# Antibody Fv variants against a SAMD12-like protein

The target is sterile alpha motif domain-containing protein 12-like, from Clupeocephala.

Target sequence: MSLPKRVSLWTMEDVFDWVKEKHPYQKSVLQLAIVKHDISGPPLLMMGEHQLERMGVKGEHLQDILLDILRLRVQEKLENINIFSGEGFYSLLLKR

Starting Fv: VH: EVQLVESGGGLVQPGRSLRLSCTASGFTLSNEIMSWVRQAPGKGLEWVAEIIKNKNLYHTEYAESVKGRFTISRDDSKSIVYLQMNSLRTEDTALYYCTRDDDDEDDDGRLVYLGMGVWGKGTTVTVSS VL: DIQMTQSPSSVSASVGDRVTITCRASQSIGDNLNWYQQKPGKAPKLLIYAASSLLSGVPSRFSGSGSGTDFTLTISSLQPEDFASYFCQQDVGNPRTFGGGTKVEME

In silico complex, binder last:
């Protein structure tokens, strides 16, 4: 199995694809914000309520987008653990 | 002054090709969402294609009715957006508009999406035998 | 794809009349709805974005309302320059789709 692409390595096009899949309801608003502010994976992971509001996201959709960003943060943290945790770390130690 | 001027329309036979041009002035194409929208005679408006390009992004998207036949592109040095139309059909007969999405800031500095705020005059494409 | 159903298809009205045009989306679009005016032989002109926000320079006799699936454009007192076609458009995402239009014409 290959490792999933790290969110911290997402390009703006990857962010576009994520928005299209997860928030088709807000696609035009979010796509404009992504382009205007050069939002790739790293900036996306840093986005909070204030940043989303400044970029034009309306309050009724704000919590759903925040939740999905939190899911991306969890995904990124789990990927870090997977690389340096027991199995990943253990595998590197055994390669001699 | 922000302006869009379309050209390249004409009368063509089904199955032939045509390339439309949209010349932009008063702004740079980088970071702008540019689209083609068409209007068949006596009918409503249909979005056809969009292009977004800057140094970190190249994105195009097409209406299903034209996918595989039409290609949107641009030449930033000339400030021109193109629509290459291949395998033309009679149902492609329309007035073709070039558009730009607009944005603004509210009093709090928040980004406000305005929709398609800039339109050209259009160029007519007629596909008939 | 999100279908936009606009009604009526035409309205005969006189200067000074209140004109109401409705637009229905096939699924909820929040407030992501724009209204355009198109005069004969001219390109569409954006009037209203986000269902109810007027563009700068648009007369205050124009107003928009609605959220979700049902939207309304109102011209409170029709002026001679308001005889035109009006289109709604969902702006949630691609394909961006337009209503069939409403022609407002002199009675």
């Amino acid at each position: 199995m290959s490792l999933p692409k790290r969110v911290s390595l997402w390009t703006m096009e990857d962010v576009f694809d994520w928005v299209k899949e997860k928030h088709p309801y807000q696609k035009s608003v979010l796509q404009l914000a992504i382009v205007k502010h050069d939002i790739s994976g790293p900036p996306l992971l840093m986005m909070g309520e204030h940043q989303l509001e400044r970029m034009g996201v309306k309050g009724e959709h704000l919590q759903d987008i925040l939740l999905d960003i939190l899911r991306l943060r969890v995904q990124e943290k789990l990927e870090n653990i997977n690389i340096f945790s027991g199995e990943g770390f253990y595998s590197l130690l055994l390669k001699r | 002054e922000v302006q869009l001027v379309e050209s390249g329309g004409g009368l063509v036979q089904p199955g032939r090709s045509l390339r439309l041009s949209c010349t932009a002035s008063g702004f740079t194409l980088s970071n702008e969402i540019m689209s083609w929208v068409r209007q068949a005679p006596g009918k409503g408006l249909e979005w056809v294609a969009e292009i977004i390009k800057n140094k970190n992004l190249y994105h195009t998207e097409y209406a299903e009715s034209v996918k595989g036949r039409f290609t949107i592109s641009r030449d930033d040095s000339k400030s021109i957006v193109y629509l290459q139309m291949n395998s033309l059909r009679t149902e492609d007969t329309a007035l073709y508009y070039c558009t730009r999405d607009d944005d603004d800031e509210d009093d709090d500095g928040r980004l406000v999406y305005l929709g398609m705020g800039v339109w050209g005059k259009g160029t007519t494409v007629t596909v008939s035998s | 794809d999100i279908q936009m159903t606009q009604s009526p298809s035409s309205v005969s009205a006189s200067v000074g009349d209140r004109v109401t045009i409705t637009c229905r989306a096939s699924q909820s679009i929040g407030d992501n709805l724009n209204w355009y005016q198109q005069k004969p032989g001219k390109a569409p002109k954006l009037l209203i974005y986000a269902a109810s926000s007027l563009l700068s320079g648009v007369p205050s006799r124009f107003s928009g309302s609605g959220s979700g699936t049902d939207f309304t454009l109102t011209i409170s007192s029709l002026q001679p320059e308001d005889f035109a076609s009006y289109f709604c458009q969902q702006d949630v995402g691609n394909p961006r789709t337009f209503g069939g239009g409403t022609k407002v014409e002199m009675e």

All structures and binding outcomes here are predictions, with no experiment behind them. Numbering is sequential along each chain; H: and L: mark the Fv's heavy and light chains, and target residues have no prefix.

## H:H59W/H:R110Y

H:H59W/H:R110Y gives a poorer predicted binder than the starting Fv, which remains the template, the best design so far. In the template, H:His59 of CDR-H2 rests on Phe16, and H:Arg110 of CDR-H3 lies against Glu53 and Arg54. The candidate cannot be placed reliably on the target, so its contacts offer no explanation.

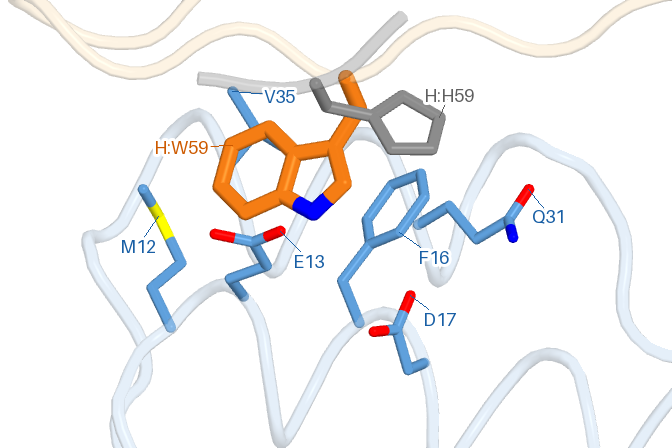
H:H59W, with the old side chain gray, the new one orange, and target residues including Met12, Phe16 and Val35 blue. These views use one predicted model apiece and draw its polar contacts as dashes; the text goes by what most predictions agree on, which may be fewer bonds.

## H:I33L/L:D91T

The candidate with H:I33L/L:D91T is far superior by the score and becomes the template. In CDR-H1, H:Ile33 touches Leu32, whereas leucine has no consistent partner. In CDR-L3, L:Thr91 keeps the aspartate's backbone hydrogen bond to Ser28 and adds one to Lys27. H:Leu111 and H:Tyr113 both reach Val29, although L:Val92 loses its bonds to Ser28. The loops may settle better on this target helix, but neither mutation can be credited alone.

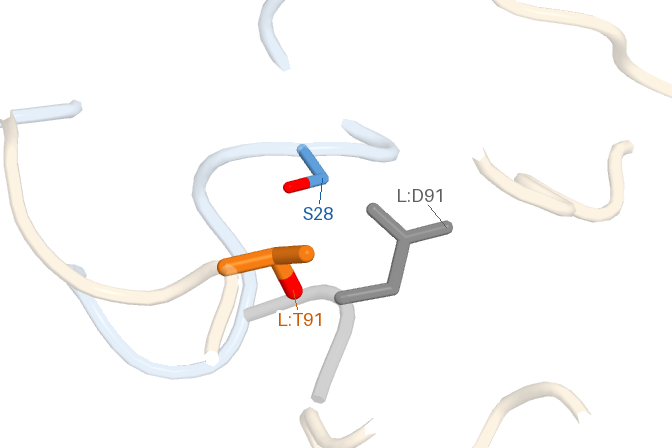
L:D91T beside target Ser28.

## L:V92H

L:V92H makes a much poorer predicted binder. This CDR-L3 valine sits against Pro24 and Tyr25 in a target loop. Histidine stays on Tyr25 and hydrogen-bonds to its backbone, but leaves Pro24. The bond from L:Ser28 to Tyr25 and the salt bridge from H:Glu61 to Lys20 also disappear, suggesting that a compact nonpolar side chain seats the Fv better.

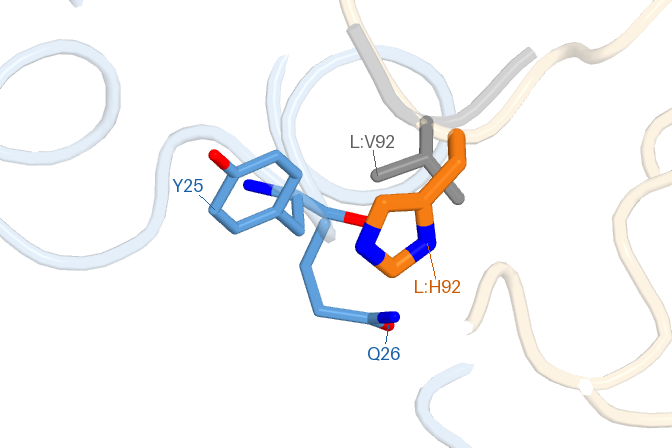
L:V92H near target Tyr25 and Gln26, with the old binder laid onto the new pose.

## H:R110S/L:G30P

With H:R110S/L:G30P, the candidate is far inferior by the score. Serine trades the arginine's packing against Glu53 for a hydrogen bond to that residue's backbone and contact with Arg54. In CDR-L1, proline leans on Tyr25, which glycine only grazes. Elsewhere, H:Asn54 loses its hydrogen bond to Asp38 and H:Leu111 leaves Leu32, losses that may outweigh the local gains.

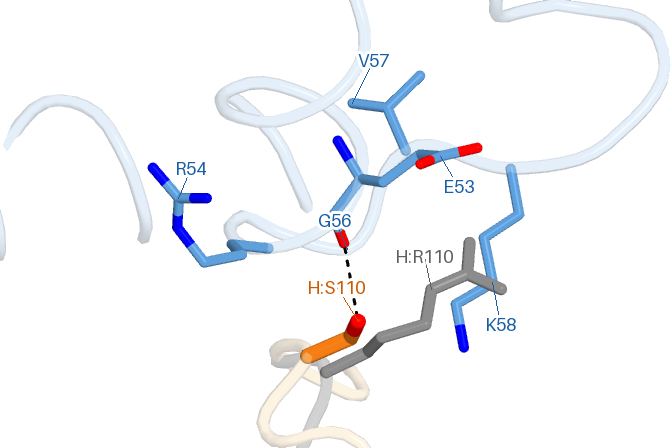
H:R110S with target Glu53, Arg54 and Lys58.

## H:I52L

In CDR-H2, H:I52L yields a poorer predicted binder. Both isomers contact Phe16 and Val35, but with leucine the neighbouring H:Asn54 lets go of Asp38, and H:Leu57 of Met12. Moving the side chain's branch away from the backbone may disturb how this loop sits.

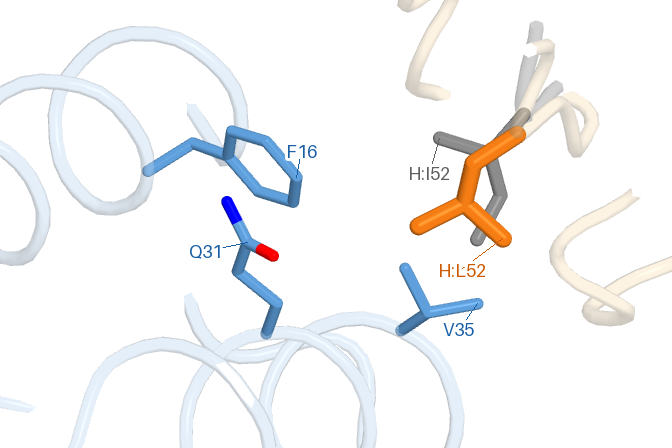
H:I52L among target Phe16, Gln31 and Val35.

## H:N31T/H:L111Y

H:N31T/H:L111Y is much inferior to the template by the score. Threonine in CDR-H1 touches Val35, as asparagine does. In CDR-H3, tyrosine retains the leucine's contacts with Leu32, Ala33 and Met55 and its backbone bond to Arg54, but loses Val29 and Lys36. Its hydroxyl may suit this largely nonpolar patch poorly, though the threonine could also contribute.

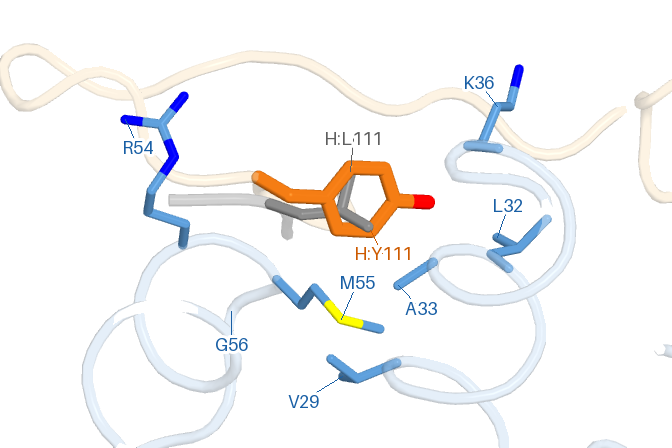
H:L111Y with target Val29, Leu32, Ala33, Lys36 and Met55.

## H:N54A/L:N94D

Combining H:N54A and L:N94D produces a far poorer predicted binder. In the template, H:Asn54 hydrogen-bonds to Asp38, while L:Asn94 of CDR-L3 only brushes Lys20 and Lys27. Alanine's side chain cannot form such a bond, but the modelled complex is too uncertain to show what either mutation does.

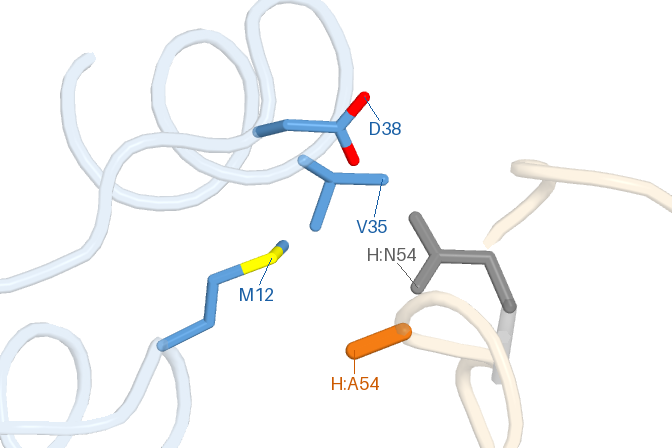
H:N54A near target Met12, Val35 and Asp38, with the variant laid onto the earlier pose.

## H:D103I

H:D103I is superior by the score and is carried into the template. This CDR-H3 position gives up a salt bridge with Lys36 to lie against Leu32. Covering a hydrophobic helix face is plausibly worth more than the ion pair, even though H:Leu111 withdraws from Val29 and Leu32, and H:Asn54 from Asp38.

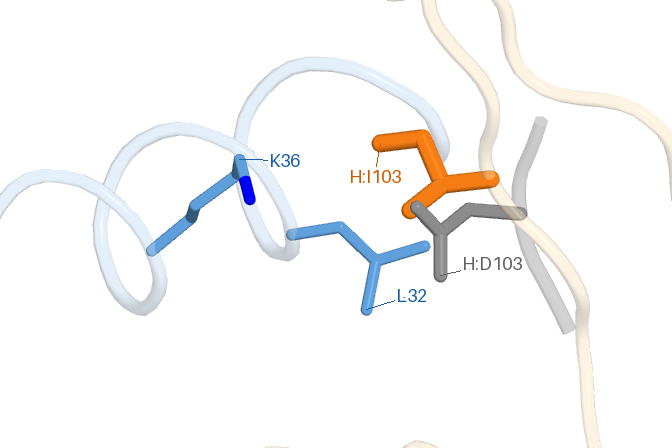
H:D103I beside target Leu32 and Lys36.

## H:I103Y

At the same position, H:I103Y gives a much poorer predicted binder. Tyrosine leaves Leu32 to pack and hydrogen-bond with Lys36, which H:Leu111 no longer touches. The ring may be too large for the place isoleucine occupies.

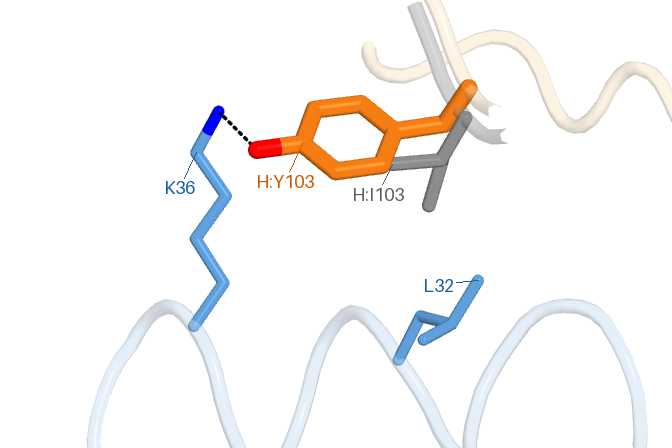
H:I103Y with target Leu32 and Lys36.

## H:I103W/H:R110N

By the score, H:I103W/H:R110N is far inferior. Tryptophan spreads beyond Leu32 to Val29, Ala33, Lys36 and His37, while H:Asn110 meets Gln51 in place of Glu53 and Arg54. The Fv shifts on the target, parting H:Asn31 from Val35, H:Asn56 from Met12 and H:Leu111 from Ala33. Wider local contact seems to come at the expense of the overall fit.

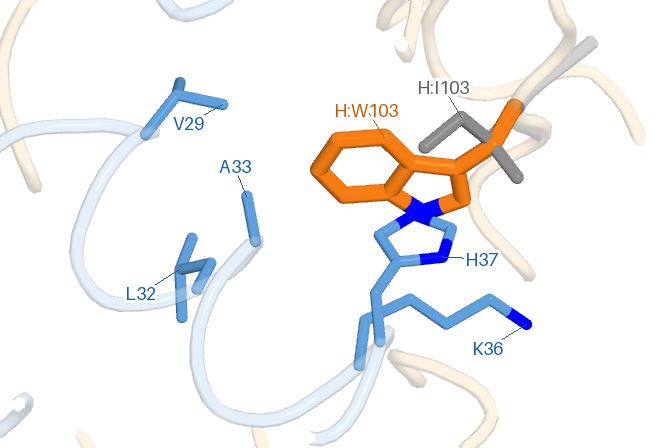
H:I103W near target Leu32, Lys36 and His37, with the old binder laid onto the new pose.

## H:N31G/H:L111F

H:N31G/H:L111F is about level by the score, so the template is unchanged. Glycine gives up most of the asparagine's contact with Val35. Phenylalanine preserves the leucine's contacts with Ala33, Lys36 and Met55 and its backbone bond to Arg54, and also reaches His37. A nonpolar ring appears tolerable here, although the two effects could offset each other.

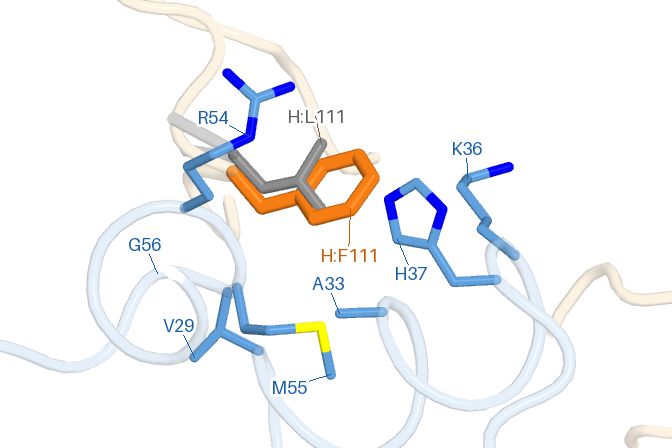
H:L111F with target Ala33, Lys36, His37 and Met55.

## H:L33F/H:I103D

The H:L33F/H:I103D candidate is a poorer predicted binder. H:Leu33 only skims Leu32, whereas phenylalanine engages Phe16, Gln31, Leu32 and Val35. H:Asp103 exchanges Leu32 for the Lys36 salt bridge again, and H:Tyr113 loses Ser28 and Val29. The added aromatic packing apparently fails to make up for these changes.

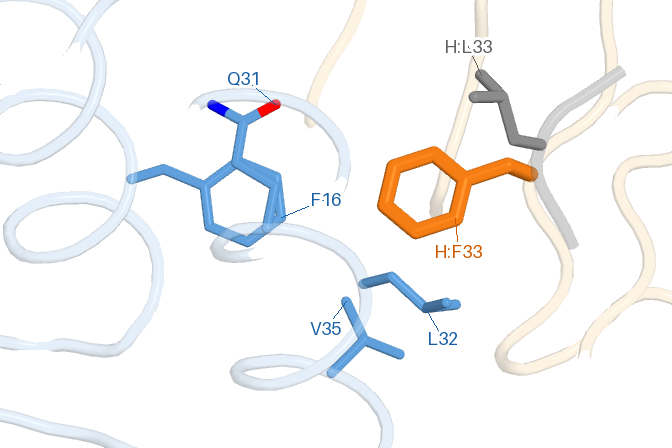
H:L33F among target Phe16, Gln31, Leu32 and Val35.

## H:I52V

H:I52V leaves predicted binding essentially unchanged and is not adopted. Isoleucine in this template contacts Val35; valine touches Phe16 as well, and H:Asn54 regains its bond to Asp38. Valine and isoleucine both branch at the beta carbon, which may be why they fit where leucine does less well.

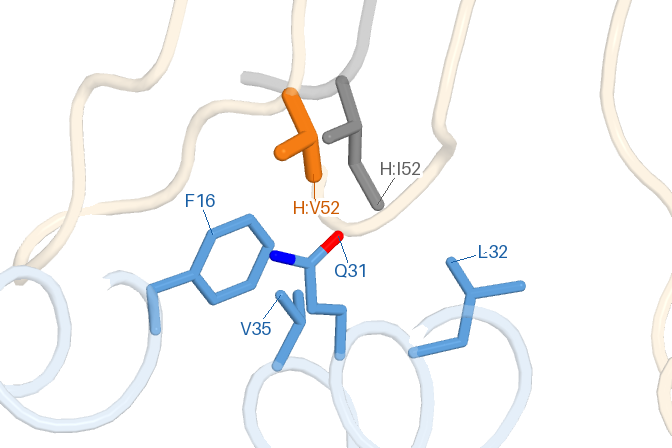
H:I52V with target Phe16, Leu32 and Val35.

## H:N54V/H:L111N

H:N54V/H:L111N proves far inferior by the score. The template's H:Asn54 makes only marginal contact with Met12 and Val35, while H:Leu111 nestles against Ala33, Lys36 and Met55. A polar amide could be costly in the latter site, but the candidate has no dependable placement to check this against.

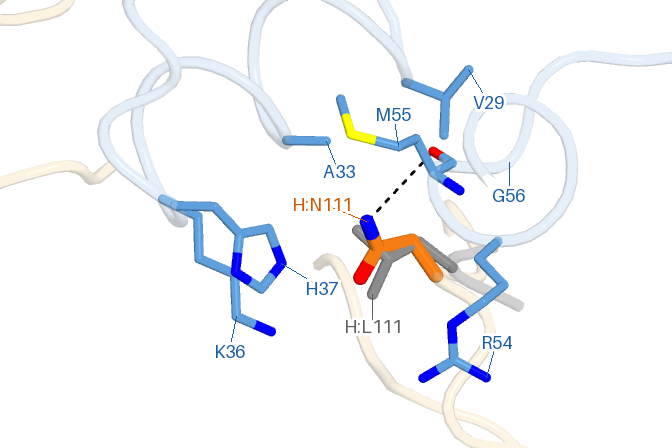
H:L111N near target Ala33, Lys36 and Met55.

## H:N31D/L:V92N

Pairing H:N31D with L:V92N makes a much poorer predicted binder. In the template, these positions touch Val35 and Tyr25 respectively. Both mutations raise polarity beside a hydrophobic partner, a possible penalty, though the new interface is too uncertain to interpret.

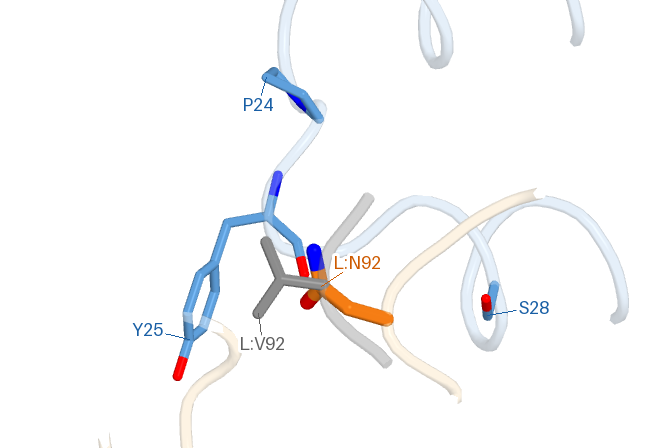
L:V92N with target Pro24, Tyr25 and Ser28.

## H:N31G/L:N94D

H:N31G/L:N94D gives a better predicted binder, which takes over as the template. Glycine again loosens the contact with Val35. Where L:Asn94 scarcely reaches Lys27, aspartate forms salt bridges with both Lys20 and Lys27. Charge pairing is the likeliest explanation, but neither mutation is tested alone, and the much poorer result alongside H:N54A suggests that any benefit depends on context.

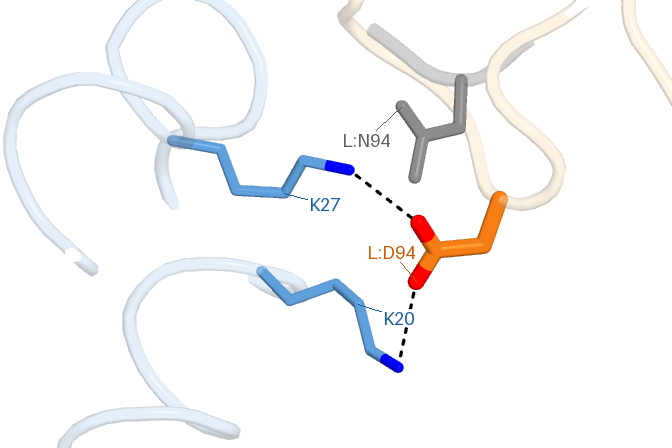
L:N94D beside target Lys20 and Lys27.

## L:N32D/L:V92Y

The light-chain pair L:N32D/L:V92Y is far inferior by the score. In CDR-L1, aspartate swaps a hydrogen bond to the Tyr25 backbone for a salt bridge with Lys58. L:Tyr92 still touches Tyr25 but lacks the valine's Pro24 contact and backbone bond to Lys27. Backbone bonds from L:Ser28 to Tyr25 and from L:Thr91 to Ser28 also go, so new ion pairing seems a poor substitute for this network.

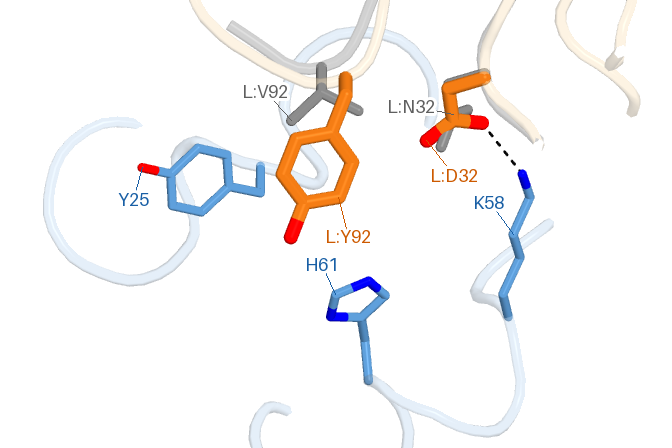
L:V92Y and L:N32D near target Tyr25, Lys58 and His61, with the old binder laid onto the new pose.

## H:Y113F

H:Y113F, in CDR-H3, results in a much poorer predicted binder. Without its hydroxyl, the ring keeps Val29 and Leu32 but loses Ser28, and the backbone bonds from L:Ser28 to Tyr25 and from L:Val92 to Lys27 vanish. The hydroxyl may help align both chains on the target, although no direct hydrogen bond to the target accounts for the effect.

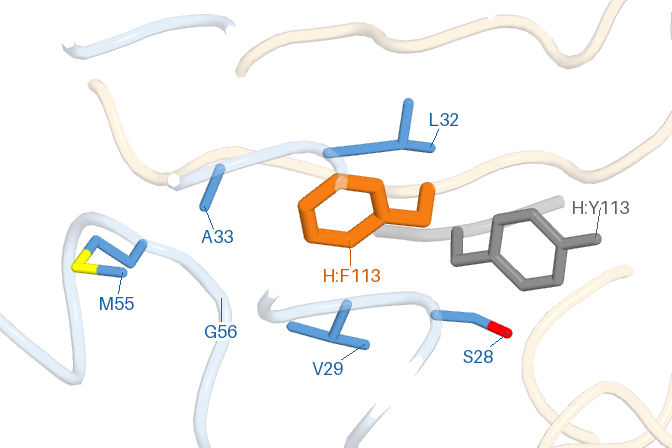
H:Y113F with target Ser28, Val29 and Leu32.

## H:N31G/H:I33L/H:D103I/L:D91T/L:N94D

The best design carries these five mutations. It is far superior to the starting Fv by the score, and its interface is predicted with confidence.

Final Fv: VH: EVQLVESGGGLVQPGRSLRLSCTASGFTLSGELMSWVRQAPGKGLEWVAEIIKNKNLYHTEYAESVKGRFTISRDDSKSIVYLQMNSLRTEDTALYYCTRDDIDEDDDGRLVYLGMGVWGKGTTVTVSS VL: DIQMTQSPSSVSASVGDRVTITCRASQSIGDNLNWYQQKPGKAPKLLIYAASSLLSGVPSRFSGSGSGTDFTLTISSLQPEDFASYFCQQTVGDPRTFGGGTKVEME

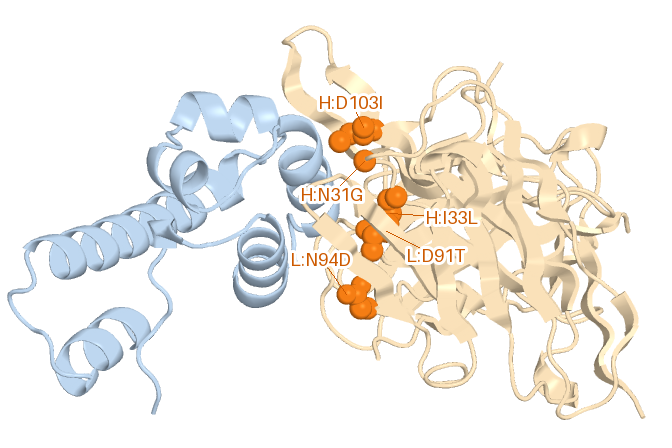
The final complex, with the target pale blue, the binder pale orange and side chains that differ from the start as orange spheres.

## What the predictions favor

On the heavy chain, the predictions favor moderately sized hydrophobic residues against the target's helices: isoleucine at H:103 on Leu32, isoleucine or valine at H:52 on Phe16 and Val35, and leucine or perhaps phenylalanine at H:111 on Ala33, Lys36 and Met55. H:Tyr113 is preferred with its hydroxyl. H:His59 and H:Arg110 are best retained, though their replacements appear only in paired mutations.

On the light chain, they favor a compact valine at L:92 against Pro24 and Tyr25, with hydrogen bonds from L:Ser28, L:Asn32 and L:Thr91 to Tyr25 and Ser28. Acidic residues complement the nearby lysines, with L:Asp94 facing Lys20 and Lys27, H:Glu61 facing Lys20 and L:Asp31 facing Lys58.

They disfavor aromatics or aspartate at H:103, leucine at H:52, larger or polar residues at L:92, and probably polar groups at H:111. Extra contacts at one position tend not to improve predicted binding when they cost the surrounding packing and backbone hydrogen bonds.